Substitutions in a nanobody modelled against pyridoxamine 5'-phosphate oxidase

The starting design was a 124-residue nanobody whose three binding loops (CDRs) lay across a patch of helix, strand and loop on pyridoxamine 5'-phosphate oxidase. All structures and outcomes here were computed predictions, and none was measured in a laboratory.

Target sequence: MRGSDCLPYCERMAFDPSDVPAFVAFVRAEAQGVVATVSPSGAPEAALVGIAALDDGTLVFDTLVGSRKAENLRHDHRIAVVIGTDGAVSAQIDGFGTIVRGTLREEYGGAYNEQFPGSRALDPDFAVVVVRPAWVRVYDASATPARVTESRW

Starting design: QVQLVESGGGLVQTGDSLRLSCAASGRTLEILVMGWFRQAPGKERELVAAIFLGTGRPYYADFAKGRFTISRDNAKNMLYLRMSSLKPEDTAVYYCAASSDPGVITDPEEYKYWGQGTQVTVSS

Predicted structure:
Amino acid sequence: MRGSDCLPYCERMAFDPSDVPAFVAFVRAEAQGVVATVSPSGAPEAALVGIAALDDGTLVFDTLVGSRKAENLRHDHRIAVVIGTDGAVSAQIDGFGTIVRGTLREEYGGAYNEQFPGSRALDPDFAVVVVRPAWVRVYDASATPARVTESRW
Amino acid sequence: QVQLVESGGGLVQTGDSLRLSCAASGRTLEILVMGWFRQAPGKERELVAAIFLGTGRPYYADFAKGRFTISRDNAKNMLYLRMSSLKPEDTAVYYCAASSDPGVITDPEEYKYWGQGTQVTVSS
């Protein structure tokens, strides 16, 4: 979908990476992103997931318990996320991903399901992953030259 | 790695209010829950209140509901407990605690980081 074919609400606006409410709005509007995890051998691995954002910028996604993402996160909590893969603005996030259990699984998986009605994040076969962003970079290709801003959280 | 420092305890009278503060520092990025525990003489530590980081949802022990309010200032990395309508039964050492993933939120063994505690004494 092109910006000229979907005016004025299809294009996501660039935002200040230190503006947490703006970051949250951007993530919620995109609703998905690519997560990158590290295998036990140190290899980068990436996958597309649905992503929810909480008011403080915390991200949540689900994945099958036996998935490569889940296996990788059990060994290495480092994670990168890219959101905004089909527009002029994208966000790049580095952070830490935790597979949560017990009470936290119920709390964060519930928050994910509120943003994705019909999701099965709390089914036994699914893991709930909570991502705490440490660094956010915004790339804006609509500017000339392209504008890059970043913030450490 | 994570240091927690409580303040605000003291001697007060029945019916008074008191605000406890906890400053968090160090590598706090993986912390997902912060809370307050208390321990009265001869008793085990018990959860008073907790807050889920991200959602901001509080959890309260039954004795605290309606009297205590937990809150957090993310910008200052501060956790607060406002206690009102204090009773002699609230006399205890109050501890700030933090965890990356407590399976049972009320279980003190699920919390890795602890402050040294602040004494609250409520006289009749």
């Amino acid at each position: 979908m092109r910006g000229s074919d979907c005016l004025p609400y299809c294009e996501r606006m660039a935002f200040d990476p230190s503006d947490v409410p703006a970051f949250v709005a951007f993530v919620r509007a995109e609703a998905q992103g690519v997560v990158a995890t590290v295998s036990p051998s140190g290899a980068p691995e990436a996958a597309l997931v649905g992503i929810a954002a909480l008011d403080d910028g915390t991200l949540v996604f689900d994945t099958l318990v036996g998935s490569r993402k889940a296996e990788n996160l059990r060994h290495d909590h480092r994670i990168a996320v890219v959101i905004g893969t089909d527009g002029a603005v994208s966000a790049q996030i580095d952070g830490f991903g935790t597979i949560v259990r017990g009470t936290l699984r119920e709390e964060y998986g519930g928050a994910y399901n509120e943003q994705f009605p019909g999701s099965r994040a709390l089914d036994p076969d699914f893991a709930v992953v909570v991502v705490r962003p440490a660094w956010v970079r915004v790339y804006d290709a609509s500017a000339t030259p392209a504008r890059v801003t970043e913030s450490r959280w | 790695q994570v240091q927690l420092v409580e303040s605000g305890g003291g001697l007060v009278q029945t019916g008074d209010s008191l605000r406890l503060s906890c400053a968090a520092s160090g590598r706090t990025l993986e912390i997902l829950v912060m809370g307050w525990f208390r321990q009265a003489p001869g008793k085990e530590r018990e959860l008073v209140a907790a807050i889920f980081l991200g959602t901001g949802r509080p959890y309260y022990a039954d004795f605290a509901k309606g009297r205590f309010t937990i809150s957090r200032d993310n910008a200052k990395n501060m956790l607060y407990l406002r206690m009102s309508s204090l009773k002699p039964e609230d006399t205890a050492v109050y501890y700030c605690a933090a965890s990356s993933d407590p399976g049972v939120i009320t279980d003190p063994e699920e919390y890795k980081y602890w402050g040294q505690g602040t004494q609250v004494t409520v006289s009749s």

Residues were numbered sequentially along each chain, without an antibody numbering scheme. CDR1 rested on the target's strand residues Phe96, Val130, Arg132 and Ala134 and reached helical Leu104 and Tyr108. CDR2 met the same helix around Glu107 and the loop residue Asp56, while CDR3 lay against Val100, Arg101 and Leu104. Each candidate was compared with the working design, the best one found up to that point.

Changing glutamate 30 to serine in CDR1 reduced predicted binding. Glu30 had packed against the target's Phe96, whereas serine made no lasting contact. The shorter side chain probably could not reach the ring, and Glu30 was retained.

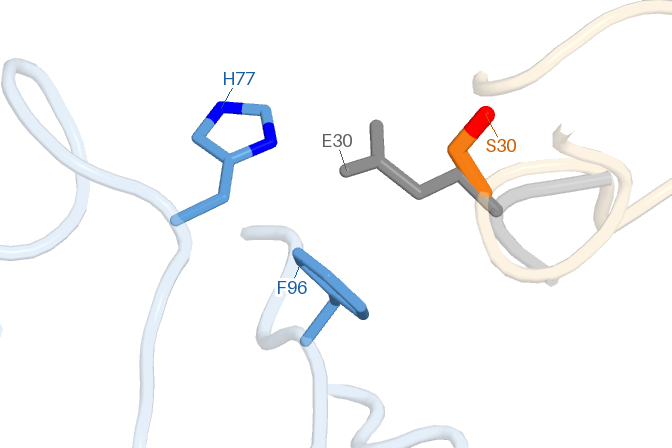
Glutamate 30 to serine near the target's His77 and Phe96, with the old side chain in gray, the new one in orange and target residues in blue. The close-ups each come from a single predicted structure, whose polar contacts are dashed; the text counts only contacts that most of the models share.

Predicted affinity fell with glutamate 110 to aspartate in CDR3. The salt bridge to the target's Arg101 disappeared, as did the contact between the binder's Asp101 and the target's Val100. Aspartate has the same charge but one fewer methylene, which suggested that the bridge depended on length. The substitution was dropped.

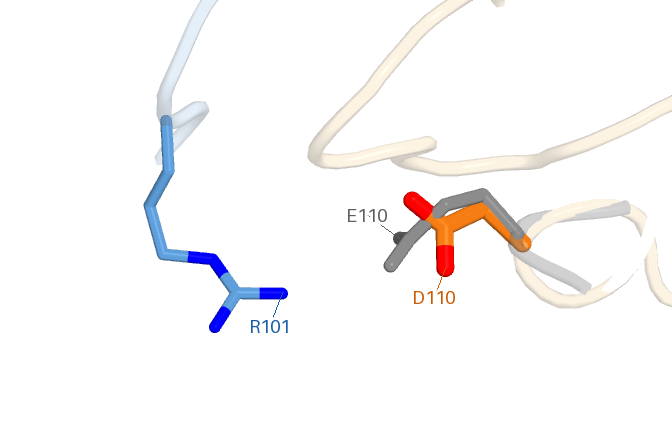
Glutamate 110 to aspartate, shown with the target's Arg101.

Glycine 54 to alanine, in CDR2, was expected to hurt binding severely. The glycine backbone had hydrogen-bonded to the target's Asp56, but with alanine the nanobody could not be placed reliably. The added methyl may have crowded the interface or disfavored a backbone shape open to glycine, which stayed.

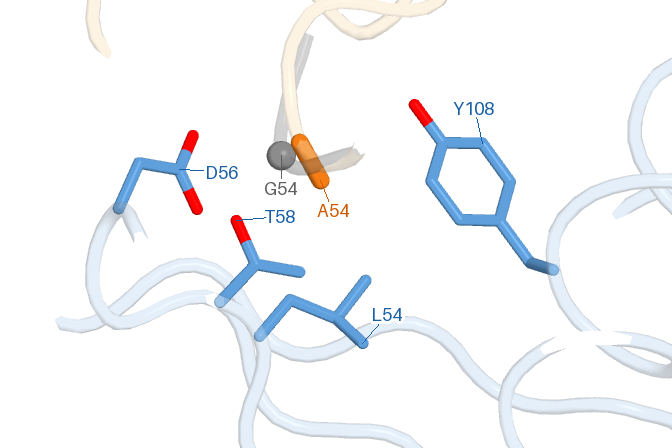
Glycine 54 to alanine among the target's Leu54, Asp56, Thr58 and Tyr108.

With leucine 29 to isoleucine in CDR1, predicted affinity rose. Isoleucine preserved the contacts with the target's Phe96 and Ala134 and the backbone hydrogen bond to Arg132, and it also packed against that arginine. Branching closer to the backbone apparently suited this strand surface. Ile29 entered the working design.

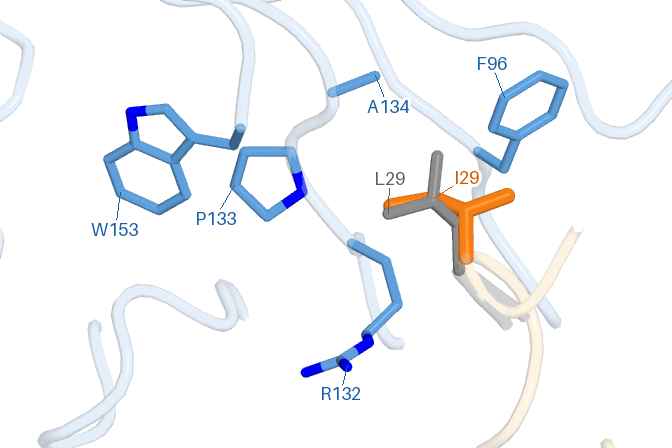
Leucine 29 to isoleucine beside the target's Phe96, Arg132, Pro133 and Ala134.

Leucine 32 to phenylalanine, also in CDR1, greatly reduced predicted binding. The ring kept leucine's contacts with the target's Leu104, Val130 and Arg132 and added packing on Thr98 and Tyr108, while the binder's Ile31 gained a backbone hydrogen bond to Arg132. However, Glu30 lost its hold on the target's Phe96 and a hydrogen bond it had been making to His77, and Val33 parted from Leu104. The extra bulk seemed to displace neighboring residues, and leucine was kept.

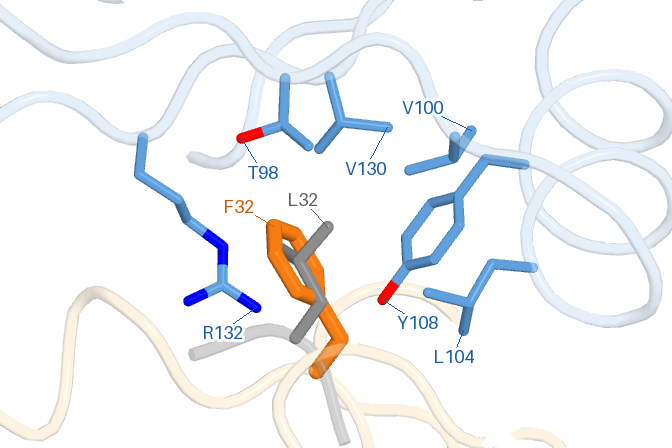
Leucine 32 to phenylalanine, with the target's Thr98, Leu104, Tyr108, Val130 and Arg132.

A large fall in predicted affinity followed isoleucine 105 to tyrosine in CDR3. Both side chains lay against the target's Thr103, and the binder's Tyr59 gained a hydrogen bond to Glu107. Elsewhere, Glu30, Leu32 and Asp101 lost links to the target's His77, Tyr108 and Val100, respectively. Such scattered losses suggested that the ring had shifted the whole nanobody, and Ile105 remained.

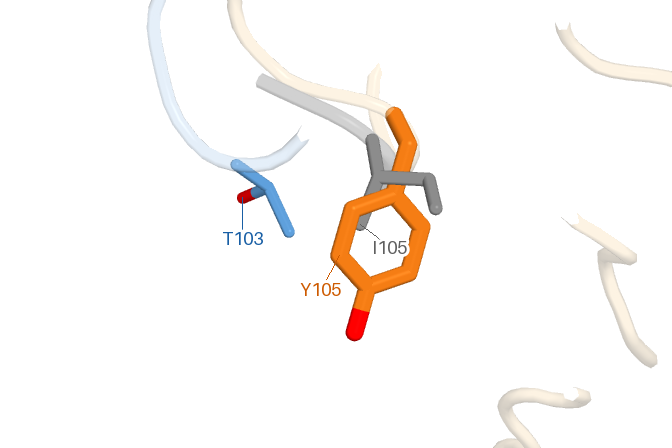
Isoleucine 105 to tyrosine next to the target's Thr103.

Predicted binding was reduced by aspartate 101 to glutamate in CDR3. Aspartate had packed on the target's Val100 and Arg101, formed a salt bridge with the arginine and hydrogen-bonded to its backbone. Glutamate kept only a hydrogen bond made through its own backbone. The longer side chain probably overshot these close partners, so it was not adopted.

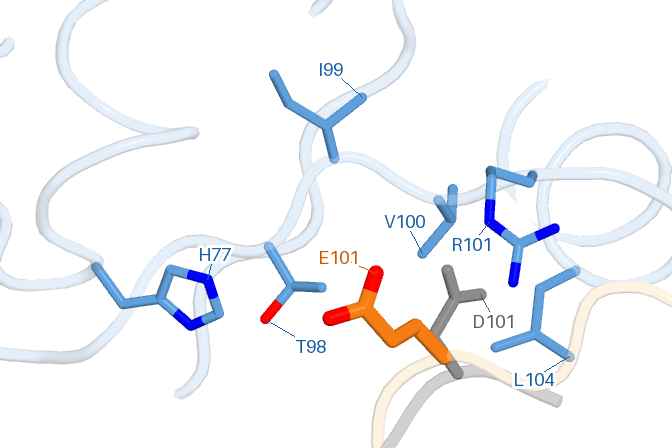
Aspartate 101 to glutamate by the target's Thr98, Ile99, Val100 and Arg101.

Glycine 103 to threonine, further along CDR3, was expected to hurt binding. Threonine kept the backbone-to-backbone hydrogen bond with the target's Thr103, added another to that residue and gained one to Arg101. Meanwhile, the binder's Ile29 left Ala134, and Asp101 lost both its Val100 contact and its bond to the Arg101 backbone. Accommodating a side chain may have cost more than the new bonds returned, and glycine was retained.

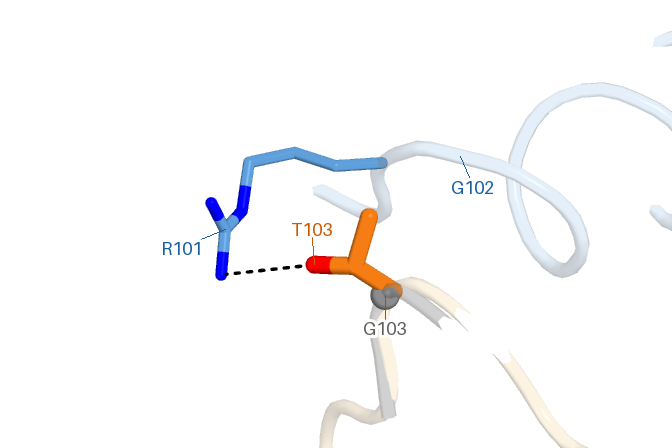
Glycine 103 to threonine alongside the target's Arg101 and Gly102.

Proline 102 to valine in CDR3 improved predicted binding. Valine packed on the target's Leu104 as proline had. The binder's Gly103 gained a backbone hydrogen bond to the target's Thr103, although Asp101 gave up its packing and its own backbone's bond with Arg101. Removing the proline ring may have let the loop settle while keeping a hydrophobic contact. Val102 joined Ile29 in the working design.

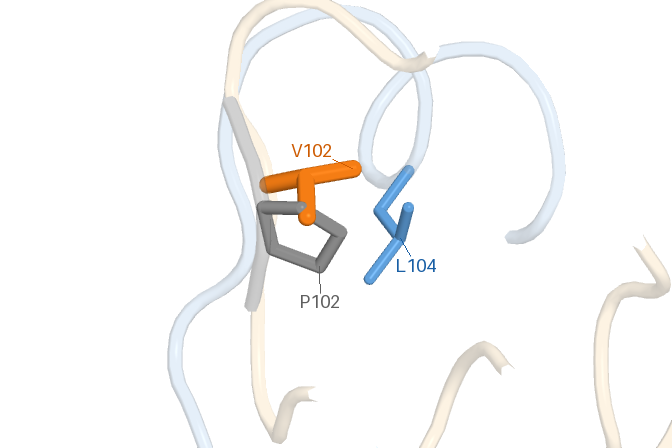
Proline 102 to valine against the target's Leu104.

The reversion of isoleucine 29 to leucine lowered predicted affinity. Leucine kept the backbone hydrogen bond to the target's Arg132 and touched Ala134, but lacked isoleucine's packing on Phe96 and Arg132. This agreed with the earlier comparison and pointed to side-chain shape, since the two residues are isomers. Ile29 stayed.

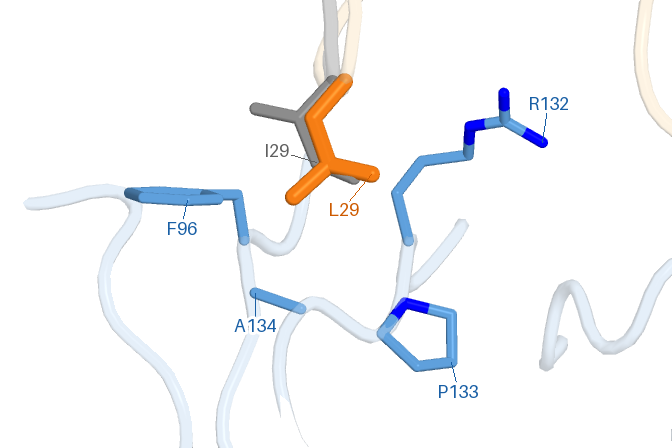
Isoleucine 29 to leucine, shown with the target's Phe96, Arg132, Pro133 and Ala134.

For isoleucine 31 to lysine in CDR1, predicted binding was sharply reduced. Either residue only grazed the target's Arg132, and the backbone hydrogen bond of the binder's Gly54 moved from Asp56 to Tyr108. These contacts did not explain so large a loss, though a positive charge near the arginine or poorer support of the loop may have contributed. The candidate was set aside.

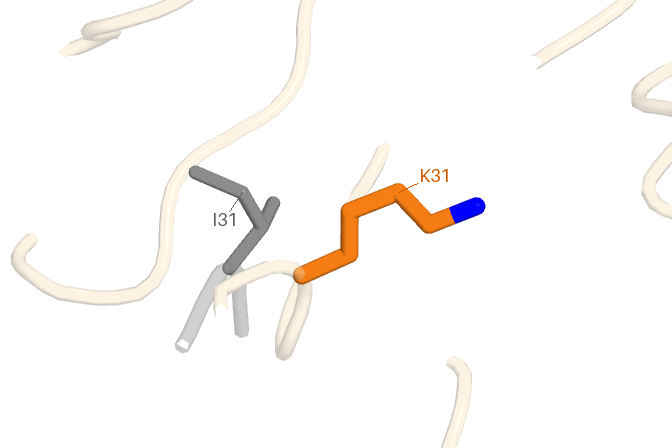
Isoleucine 31 to lysine, with no target residue close enough to be drawn.

Leucine 32 to tryptophan was expected to hurt binding substantially. Tryptophan reached the target's Thr58 and Val131 and kept Tyr108, Val130 and Arg132, but lost Leu104. The binder's Ile31 and Asp101 gained contacts with Arg132 and Arg101, respectively. As with phenylalanine, a wider reach did not help, suggesting that the space between helix and strand was sized for leucine, which remained.

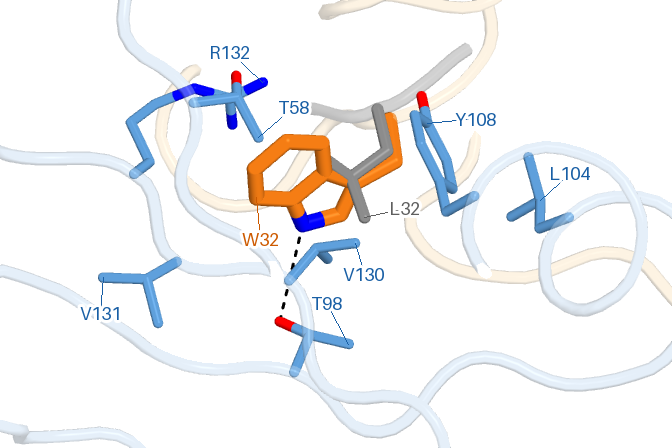
Leucine 32 to tryptophan among the target's Thr58, Leu104, Tyr108, Val130, Val131 and Arg132.

Predicted affinity declined with glutamate 30 to aspartate. Glutamate had hydrogen-bonded to the target's His77 and lain against Phe96, whereas aspartate merely brushed Arg132. Together with the serine result, this implied that the position needed reach and that charge alone was insufficient. Glu30 was kept.

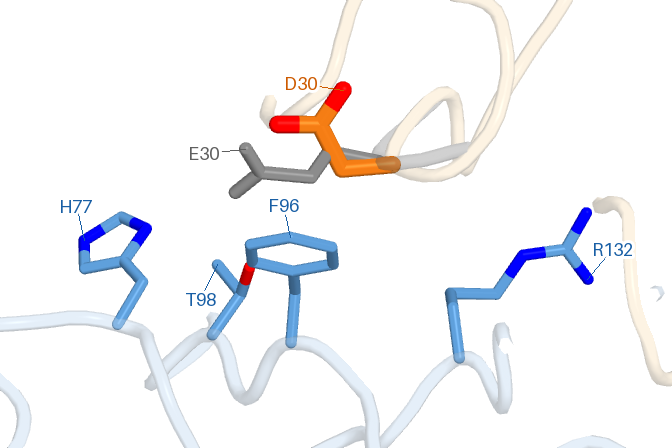
Glutamate 30 to aspartate near the target's His77, Phe96 and Arg132.

Aspartate 101 to asparagine was expected to help binding. The salt bridge to the target's Arg101 was lost, but asparagine kept the Val100 contact and the bond to the Arg101 backbone, and added packing on Thr98 and a hydrogen bond to the Ile99 backbone. An amide can donate as well as accept hydrogen bonds, which probably suited this stretch of main chain. Given the glutamate result, length seemed to matter more than charge. Asn101 was carried into the working design.

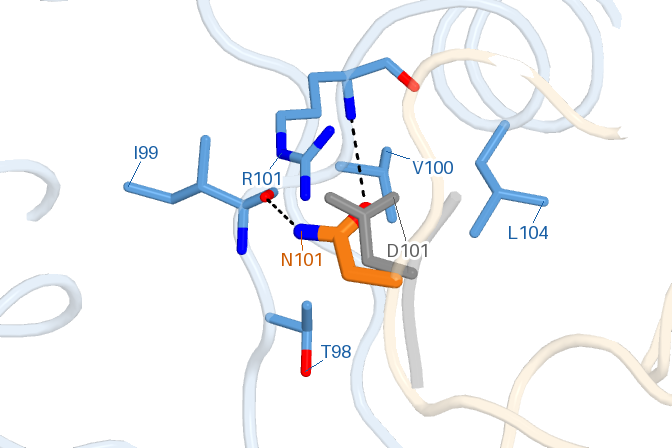
Aspartate 101 to asparagine beside the target's Thr98, Ile99, Val100 and Arg101.

Leucine 53 to proline in CDR2 brought a steep drop in predicted affinity. Leucine had hydrogen-bonded through its backbone to the target's Tyr108, and the variant had no dependable binding position. Proline lacks a backbone NH and restricts the chain, either of which could have disrupted that bond. Leu53 was retained.

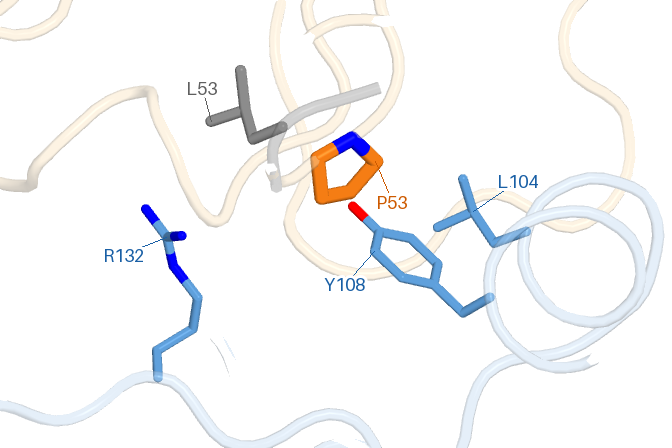
Leucine 53 to proline, overlaid on the working design's pose near the target's Leu104, Tyr108 and Arg132.

Predicted binding was also greatly reduced by valine 33 to proline, at the end of CDR1. Valine had rested on the target's Leu104, while the proline variant yielded no convincing arrangement on the target. Proline may have distorted the backbone that positions Leu32, and the working design kept valine.

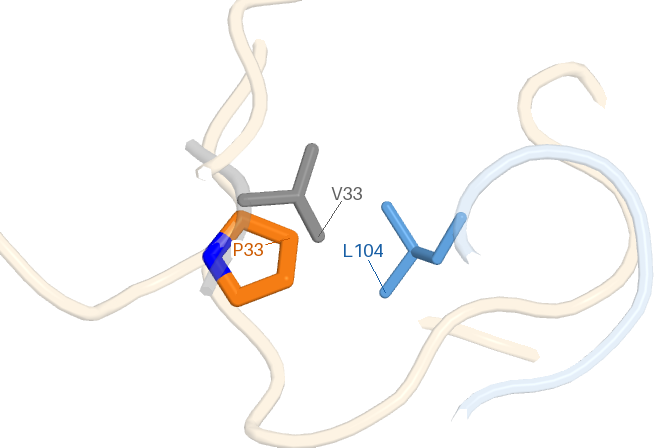
Valine 33 to proline, overlaid on the working design's pose beside the target's Leu104.

Leucine 53 to methionine left predicted binding essentially unchanged. The backbone hydrogen bond to the target's Tyr108 persisted, although the binder's Ile29 and Val33 lost contact with Ala134 and Leu104, respectively. Read alongside the proline result, this suggested that the position contributed mainly through its backbone. With no gain, leucine stayed.

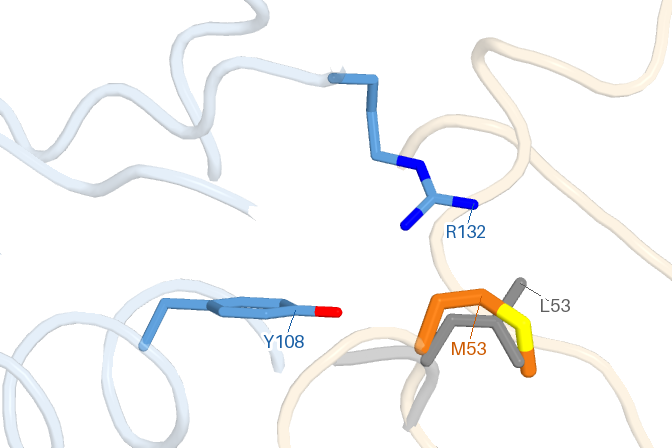
Leucine 53 to methionine, shown with the target's Tyr108 and Arg132.

The best design overall carried leucine 29 to isoleucine, aspartate 101 to asparagine and proline 102 to valine. Its predicted binding was greatly improved over the start, and its interface was modelled with confidence.

Final design: QVQLVESGGGLVQTGDSLRLSCAASGRTIEILVMGWFRQAPGKERELVAAIFLGTGRPYYADFAKGRFTISRDNAKNMLYLRMSSLKPEDTAVYYCAASSNVGVITDPEEYKYWGQGTQVTVSS

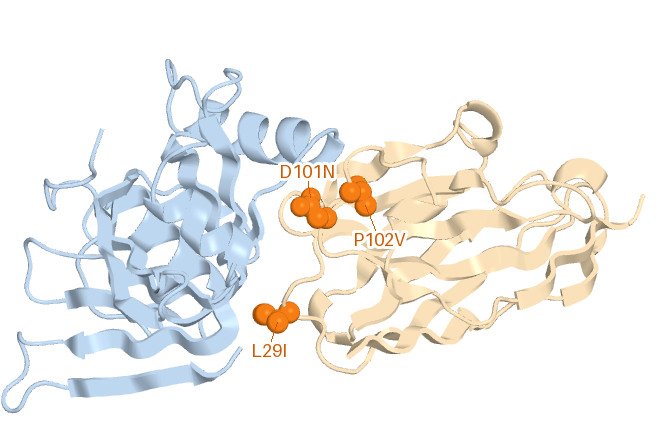
The final complex, with the target in pale blue, the binder in pale orange and the side chains that differ from the start as orange spheres.

The predictions favored closely fitting aliphatic side chains on this target's hydrophobic surface: Ile29 against Phe96, Arg132 and Ala134, Leu32 between Tyr108 and the strands, Val33 and Val102 on Leu104, and Ile105 on Thr103. Among polar residues, they favored the reach of glutamate at binder positions 30 and 110, toward the target's His77 and Arg101, and a short neutral amide at position 101 for the backbone of Ile99 and Arg101. The binder's Phe52, Thr55 and Arg57 engaged the helix around Glu107 but were never varied. Backbone hydrogen bonds from binder positions 29, 32, 53, 54 and 103 completed the interface, with glycine preferred at the last two. The predictions disfavored aromatic rings at 32 and 105, proline at 33 and 53, lysine at 31, shorter side chains at 30 and 110, and a longer one at 101.